# Nanobody edits at the interface with endoribonuclease YbeY

The target is endoribonuclease YbeY from Halieaceae.

Target sequence: MTARVTIDRNTHVPTPADGLIKAWTTETLAASSRGKVEYPEICIRITDKEEAAHFNKVYRSKTQATNVLSFPADLPPGTPSGLLGDLVICAQVVQQEAKLQNKSEEAHWAHMVIHGVLHLLGHDHQVPTDADAMEALEVELLERFSFPNPYELTESSEGAQP

Starting nanobody, numbered sequentially along the chain: EVQLVESGGGLVQPGGSLRLSCVGSGRTDGLLVMGWYRQAPGQEPEFLARIAYDGSTRYADSVKGRFTISRDLAKSTVYLQMDYLKPEDTAVYYCNALDFARLRSAWGQGTQVTVSS

Here is the predicted structure of the unmutated complex.
């Protein structure tokens, strides 16, 4: 399986290397039963706080930036395609949350990328049983990269969608 | 509910030009990143171009230098200017948007472009 991960950066904040983001994305695709597309494609935009705050104002009527947003491609039924969709990640928010939660920046970045990719694959956490399954998979994937369980810490500021 | 409607497709000779338009209607306040894909029969959809909220653009290598994306925020409209068209540009062209109000992608129904000598 060959995954196409396109990364577009619009931020001055240090961010993980492309290879790390691709590795986290690829392992998430491989681990999910929903990731069995032939040529998966994901686009990731890494933004700054100002741009992300504007998006969040539109999305949730908030003035505070959101760390990761997932946009499934939602192609018409029967369309043969590996296009999964887009992620929008705010580097400054991820950095700030890692500091506030006493996490390494790399661990928090990995969690945000894994979380976003699982959303693109159709996982969610709005129903308790679905949330348990998604979180269990996130923990398993993070352990593969030697990162701790984030759910034994302060909950992420990222809001769940109903 | 948001709707995207493409127009401007048609038949053109190699080396010619077309300008596609995509008009958003309904709840368009969340359409902050818009772009274009195309799909030929039996092929995967191909990314062509994208314009983000801040006006930044990205192009696929296959069309860089020949295609130009632009937008009119007041009209919720995105455009694709296609120059130096080739037979391999023949496809259905789809408008796409990231809908930040709904957290999903929105797609138009497509407009046919045929480049034939």
């Amino acid at each position: 399986m060959t995954a196409r991960v396109t990364i577009d950066r619009n931020t001055h904040v240090p961010t993980p290397a492309d290879g790390l983001i691709k590795a986290w994305t690829t392992e998430t695709l491989a681990a999910s039963s929903r990731g069995k597309v032939e040529y998966p494609e994901i686009c990731i935009r890494i933004t700054d706080k100002e741009e992300a705050a504007h998006f969040n104002k539109v999305y949730r009527s908030k003035t505070q930036a959101t760390n990761v947003l997932s946009f499934p491609a939602d192609l018409p039924p029967g369309t043969p395609s590996g296009l999964l969709g887009d992620l929008v990640i705010c580097a400054q928010v991820v950095q700030q949350e890692a500091k506030l939660q006493n996490k390494s920046e790399e661990a928090h970045w990995a969690h945000m990328v894994i979380h976003g990719v699982l959303h693109l694959l159709g996982h969610d956490h709005q129903v308790p049983t679905d949330a348990d399954a998604m979180e269990a998979l996130e923990v398993e994937l993070l352990e593969r990269f030697s990162f701790p369980n984030p759910y034994e810490l302060t909950e992420s500021s990222e809001g769940a969608q109903p | 509910e948001v709707q995207l409607v493409e127009s401007g497709g048609g038949l053109v000779q190699p080396g010619g030009s077309l300008r596609l338009s995509c008009v958003g209607s309904g709840r368009t306040d969340g359409l902050l990143v818009m772009g274009w894909y195309r799909q030929a029969p039996g092929q995967e959809p191909e990314f062509l171009a994208r314009i983000a909220y801040d006006g930044s653009t990205r192009y696929a290598d296959s069309v860089k230098g020949r295609f130009t994306i632009s937008r009119d925020l007041a009209k919720s409209t995105v455009y694709l200017q296609m120059d130096y068209l080739k037979p391999e540009d023949t496809a259905v062209y789809y408008c796409n948007a990231l809908d930040f109000a709904r957290l999903r992608s929105a797609w138009g129904q497509g407009t046919q472009v045929t480049v034939s000598s």

All structures and binding outcomes described here are predicted by computation, and none has been measured experimentally.

## CDR3 and the target strand around F71

Design 1 carries L103D in CDR3. Upon this edit, the complex is predicted to form less readily. The binder's L103 rests against target L69 and F71, whereas D103 makes a hydrogen bond to target Y59 and a salt bridge with target K62. Binder Y53 also loses its contact with target F55. The new polar pairings apparently do not repay the loss of nonpolar packing, and the starting sequence remains the working design.

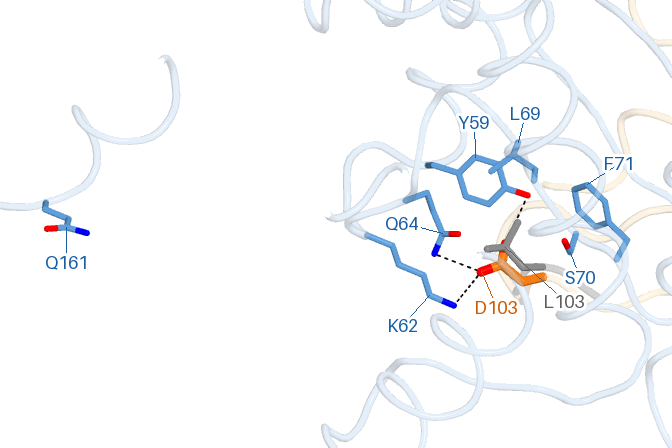
L103D beside target Y59, K62, L69 and F71, with the old side chain in gray, the new one in orange and target residues in blue. Throughout, dashed lines are the polar contacts of just the one model drawn; the discussion ignores those that don't recur across predictions.

Design 2, the L98D variant, is predicted to associate far less readily than the working design. In CDR3, L98 lies against target F71 and D86. With aspartate there, the binder cannot be placed reliably on the target. A plausible cause is that a carboxylate is costly to bury between an aromatic ring and another acid. Leucine stays.

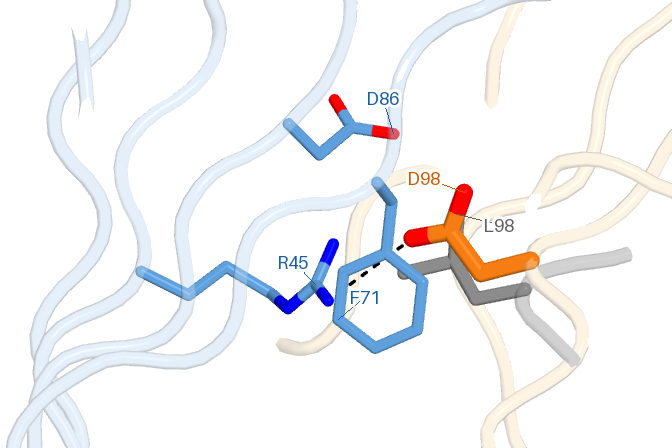
L98D with target R45, F71 and D86.

In design 3, the binder is changed by D99R, and a large impairment of predicted binding follows. This CDR3 aspartate only grazes target F71, yet the arginine variant has no dependable bound arrangement. Direct contacts do not explain the loss, though a role for D99 in shaping its own loop could. The edit is dropped.

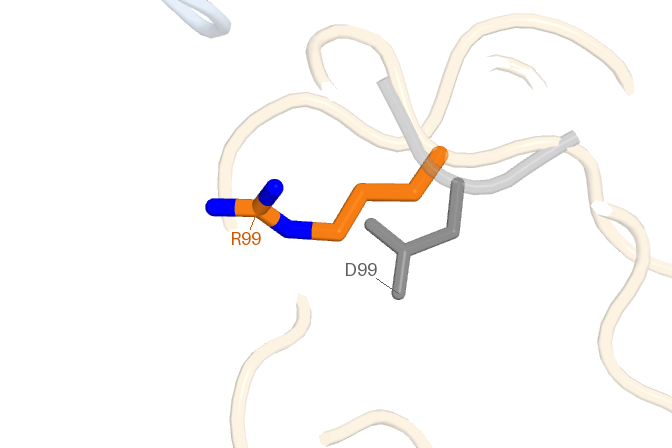
The D99R variant laid onto the earlier design's pose, with no target residue close enough to draw.

Upon S105M, in design 4, the modelled complex forms more readily. S105 in CDR3 touches target A73 and hydrogen-bonds to the backbone of target P72. Methionine keeps the bond between the two backbones and spreads across target F71, P72, A73, G85 and D86. Elsewhere, binder L32 meets target H54 and binder Y53 meets target E51. The long, flexible side chain probably fills space that serine leaves open. S105M enters the working design.

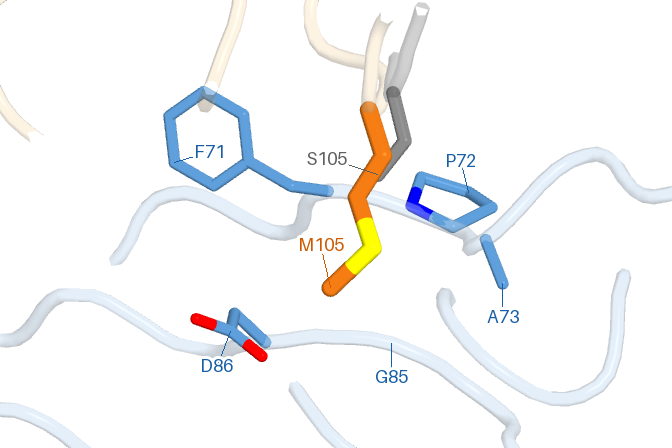
S105M among target F71, P72, A73, G85 and D86.

## CDR3 and CDR1 near the target helix

Design 5, the A101V variant, is expected to associate about as readily as the working design. A101 in CDR3 brushes target Y59, and valine makes similarly faint contact with target V58, while binder F100 loses its contact with target Y59. The position seems too peripheral for extra nonpolar bulk to be useful, and alanine is retained.

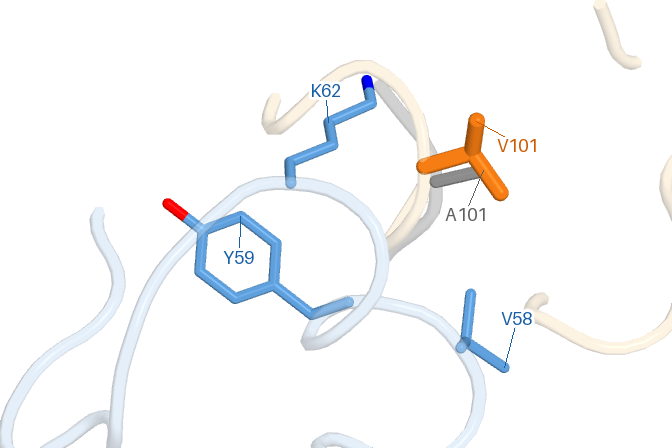
A101V near target V58, Y59 and K62.

Design 6 changes the binder by V33I in CDR1, and predicted binding is enhanced. Valine has no consistent contact with the target, and isoleucine only just reaches target R45 and F55. Nearby, binder L32 gains packing against target V58 and binder S56 a hydrogen bond to target R45, while binder Y53 and F100 lose contact with target E51 and Y59, respectively. These mixed changes give no clear explanation, although the added carbon may help seat the neighboring loops. The working design becomes V33I+S105M.

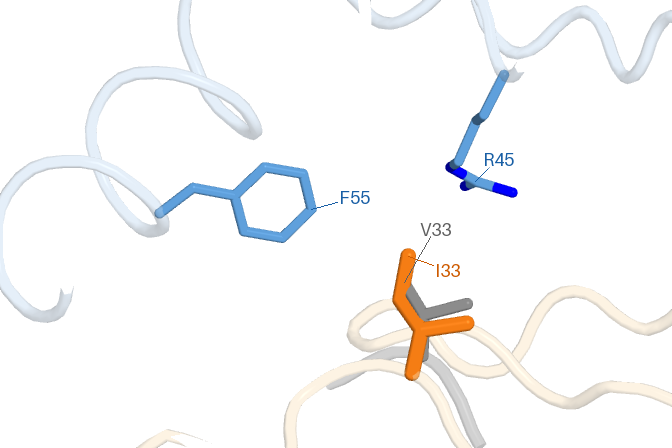
V33I with target R45 and F55.

## CDR3 between target Y59 and F71

Upon L103I, in design 7, the complex is predicted to form far less readily. Binder L103 now contacts target Y59 and F71, and isoleucine touches both along with target L69. However, the binder shifts on the target, bringing its F100 against target V88 and breaking the bond from its S56 to target R45. Branching next to the backbone may fit poorly here, even with size and hydrophobicity conserved. The edit is set aside.

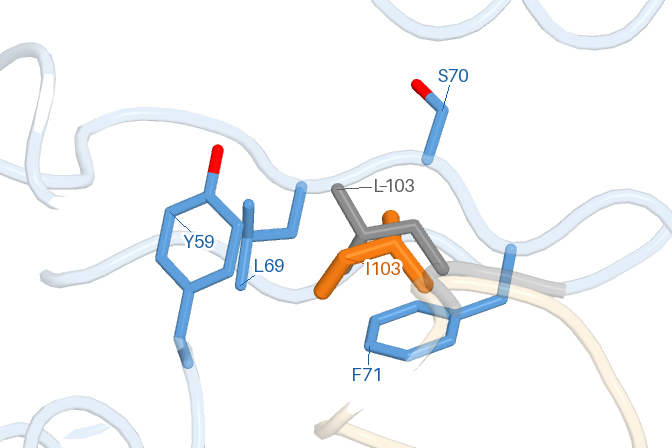
L103I beside target Y59, L69, S70 and F71.

Design 8, the L103M variant, is computed to associate about as readily as the working design. Methionine keeps leucine's contacts with target Y59 and F71 and adds target L69, without displacing the binder. Because isoleucine reaches the same residues, the contrast suggests that side-chain shape and flexibility matter more than which partners are touched. The working design keeps leucine.

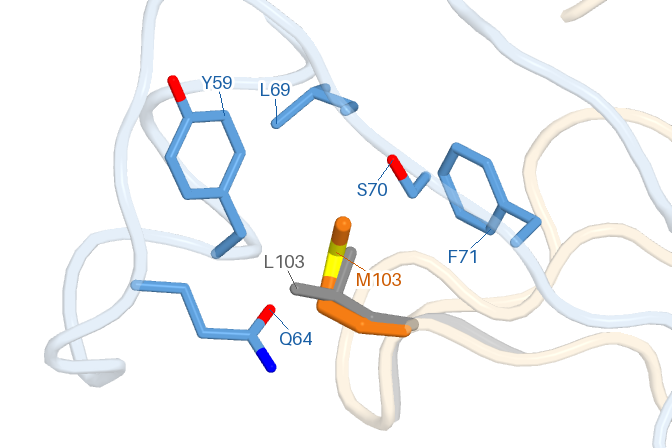
L103M beside target Y59, Q64, L69 and F71.

## CDR2 near target R45 and D86, and CDR3 near target F71

In design 9, the binder is changed by A52S in CDR2, with no net effect on predicted binding. Alanine sits at the fringe of target R45 and E51, and the serine hydroxyl forms a hydrogen bond to that arginine. The bond may merely replace those that both groups would otherwise make with water. A52S is not carried forward.

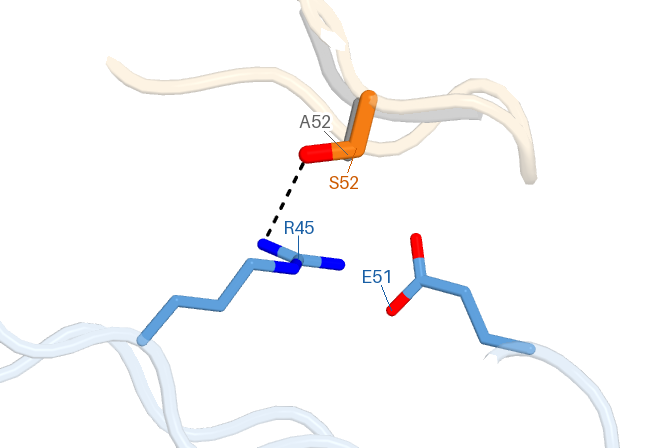
A52S with target R45 and E51.

Upon D99G, in design 10, the modelled complex forms far less readily. The binder's aspartate again has only glancing contact with target F71, and its replacement again leaves no trustworthy placement. Since both a long cationic residue and the smallest residue fare badly, the likelier cause is loss of something aspartate provides, perhaps support for the CDR3 conformation. D99 is kept.

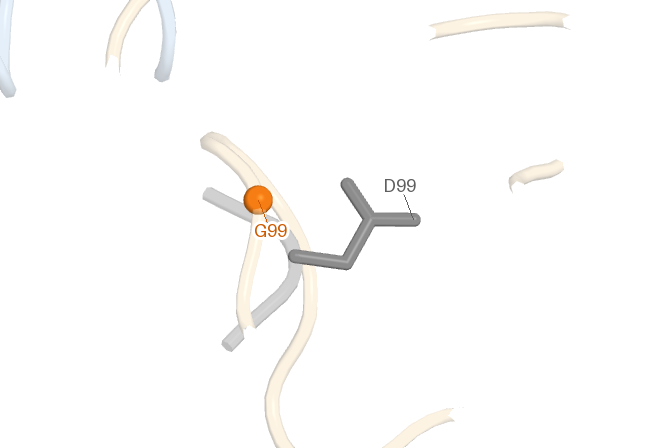
The D99G variant superimposed on the earlier design's pose, with no target residue near enough to show.

Design 11 places L103D on the V33I+S105M background, and this variant is predicted to associate less readily than the working design. Leucine's packing against target Y59 and F71 gives way to marginal contact with target S70, F71 and P72, without the salt bridge seen in design 1. In both backgrounds, a short charged side chain appears ill suited to this largely nonpolar patch. Leucine remains.

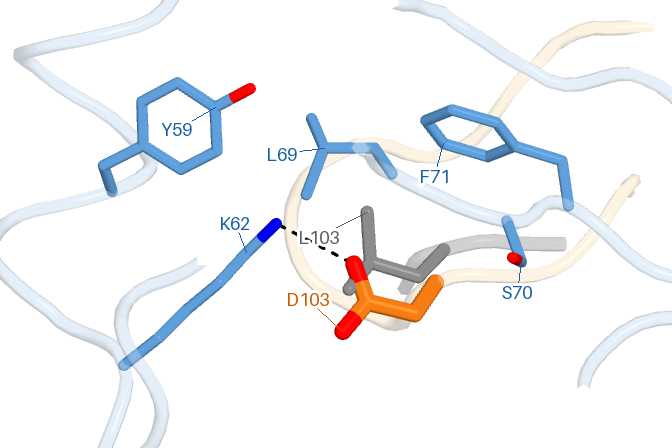
L103D with target Y59, K62, L69, S70 and F71.

Design 12 changes the binder by R50P in CDR2, and predicted binding is impaired. Arginine forms a salt bridge with target D86, whereas proline scarcely reaches target D8 and R45. Target R45 also loses its salt bridge to binder D54 and its hydrogen bond to binder S56. New packing, of binder I33 and L98 against target R45 and binder W107 against target P76, apparently cannot replace this polar network. Proline may also distort the binder's backbone. R50 is retained.

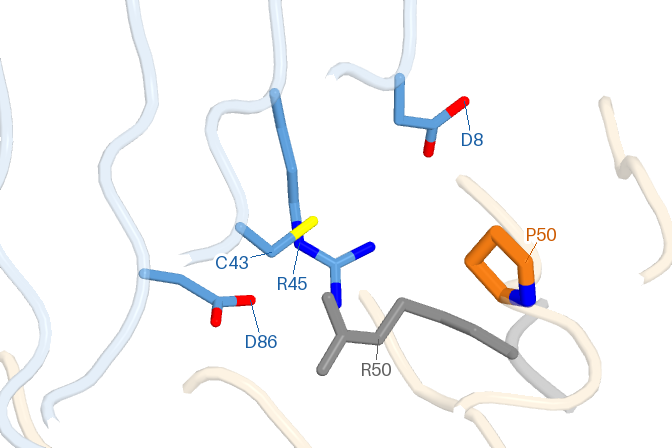
R50P near target D8, C43, R45 and D86.

## CDR3 and the aromatic patch of the target

Upon F100Y, in design 13, the complex is predicted to form more readily. Tyrosine preserves the CDR3 ring's contacts with target F55, L69 and F71 and adds target Y59. CDR1 also engages the target helix: binder R27 bonds to the backbone of target V58 and lies against target Y59, while binder D29 hydrogen-bonds to target H54. In exchange, binder L32 leaves target V58 and binder Y53 loses its bond to target H54. The hydroxyl plausibly suits the edge of this patch, and part of the gain may come through CDR1. F100Y joins the working design.

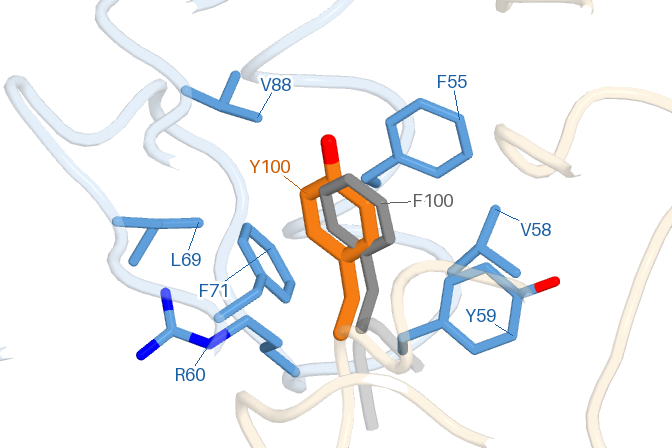
F100Y among target F55, V58, Y59, L69 and F71.

Design 14, the L98P variant, is expected to associate far less readily than the working design. Proline still touches target F71 but no longer reaches target D86. Binder R27 and D29 lose backbone-mediated bonds to target V58 and Y59, although binder R58 gains a bond to the backbone of target I7 and binder M105 gains contact with target F71. The short, rigid ring probably underfills the site and alters the base of CDR3. The edit is discarded.

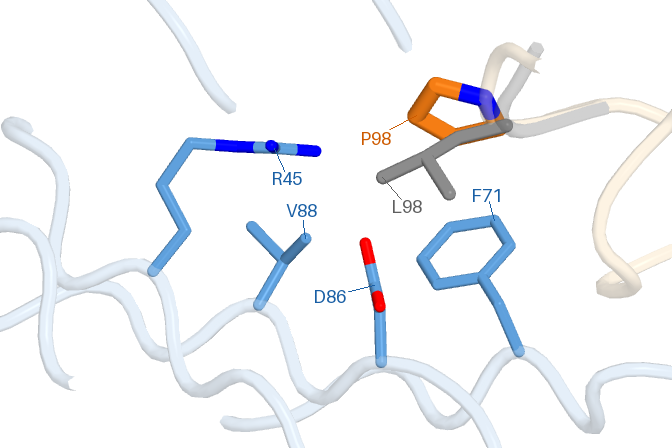
L98P with target R45, F71, D86 and V88.

## The three CDRs opposite target Y59, R45 and F71

In design 15, the binder is changed by R27Q in CDR1, and predicted binding is essentially unaffected. Glutamine gives up arginine's bond to the backbone of target V58 and only skims target Y59. Binder D29 also loses its hydrogen bonding to that tyrosine. These interactions therefore seem to contribute little, which argues against R27 as the source of the gain in design 13. The working design keeps arginine.

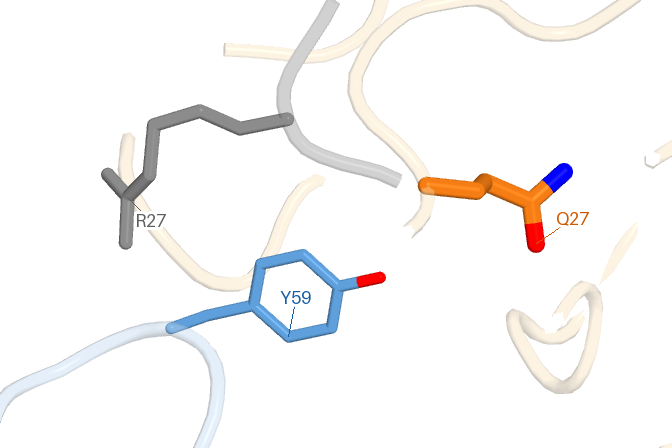
R27Q beside target Y59, with the old binder laid onto the new pose.

Upon A52T, in design 16, the modelled complex forms less readily. Like alanine, threonine at this CDR2 position makes only slight contact with target R45, and it lacks the hydrogen bond that serine forms. Binder R27 loses its hold on target V58 and Y59, and binder D29 its bond to target H54, while binder E44 gains a bond to target S81. The local contacts do not explain the result, but a branched residue may crowd a site that accepts alanine or serine. Alanine stays.

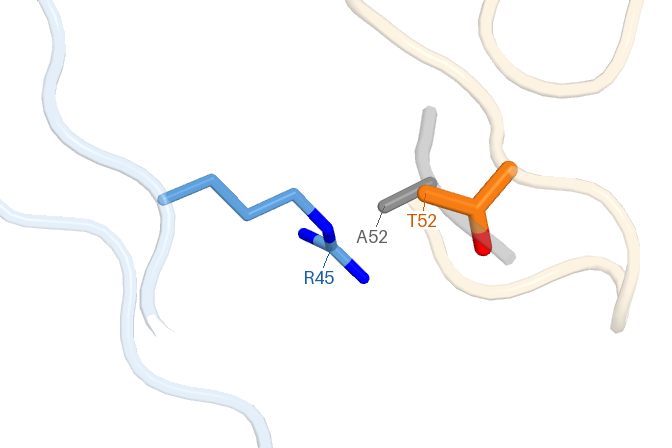
A52T next to target R45.

Design 17, the L98W variant, is predicted to associate far less readily than the working design. Leucine fits against target F71 and D86, whereas tryptophan yields no reliable bound structure. The indole is probably too large for the space. Taken with aspartate and proline, it suggests a site sensitive to size, charge and backbone geometry alike. The edit is not adopted.

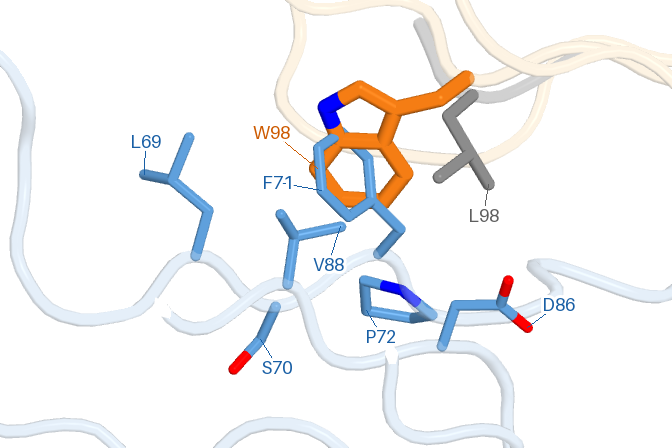
The L98W variant laid onto the earlier design's pose, with target L69, F71, P72, D86 and V88.

## The interface as a whole

The best design overall is V33I+F100Y+S105M. It is predicted to bind far better than the starting nanobody, and its interface is modelled with confidence.

Final sequence: EVQLVESGGGLVQPGGSLRLSCVGSGRTDGLLIMGWYRQAPGQEPEFLARIAYDGSTRYADSVKGRFTISRDLAKSTVYLQMDYLKPEDTAVYYCNALDYARLRMAWGQGTQVTVSS

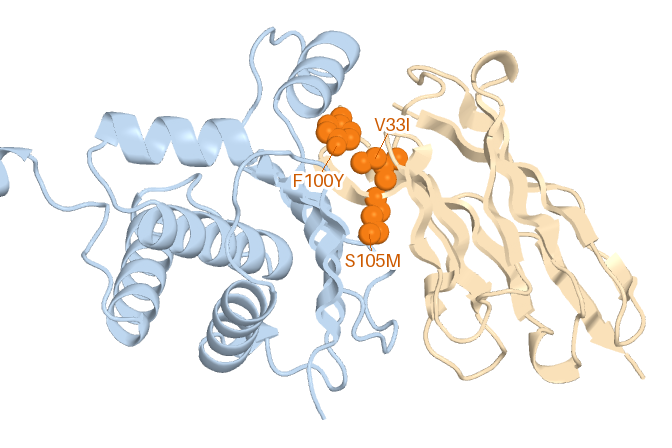
The whole final complex, with the target in pale blue, the binder in pale orange and the side chains of V33I+F100Y+S105M as orange spheres.

The predictions favor a binder whose CDR3 covers the nonpolar surface of target F55, Y59, L69 and F71 with closely fitting side chains. On the binder, that means leucine at 98, tyrosine in preference to phenylalanine at 100, and leucine or methionine at 103. Methionine at 105 extends the packing toward target A73, G85 and D86 while keeping the backbone bond to target P72. Isoleucine at 33 and aspartate at 99 are also favored, despite having little direct contact.

Around this center, the modelled interface pairs opposite charges: binder R50, R58 and R104 with target D86, D8 and D74, respectively, and binder D54 with target R45. Binder framework residues Y37 and W107 cover target L83. Of these surrounding positions, only R50 is tested by an edit, and it is preferred over proline.

The predictions disfavor aspartate at binder positions 98 and 103, proline at 50 and 98, tryptophan at 98, and arginine or glycine at 99. They also disfavor the beta-branched residues tried at 52 and 103, conservative as those edits look. Gaining a hydrogen bond at 52 or losing one at 27 makes little difference, so the predicted priority is a close nonpolar fit around target F71 with the surrounding salt bridges left intact.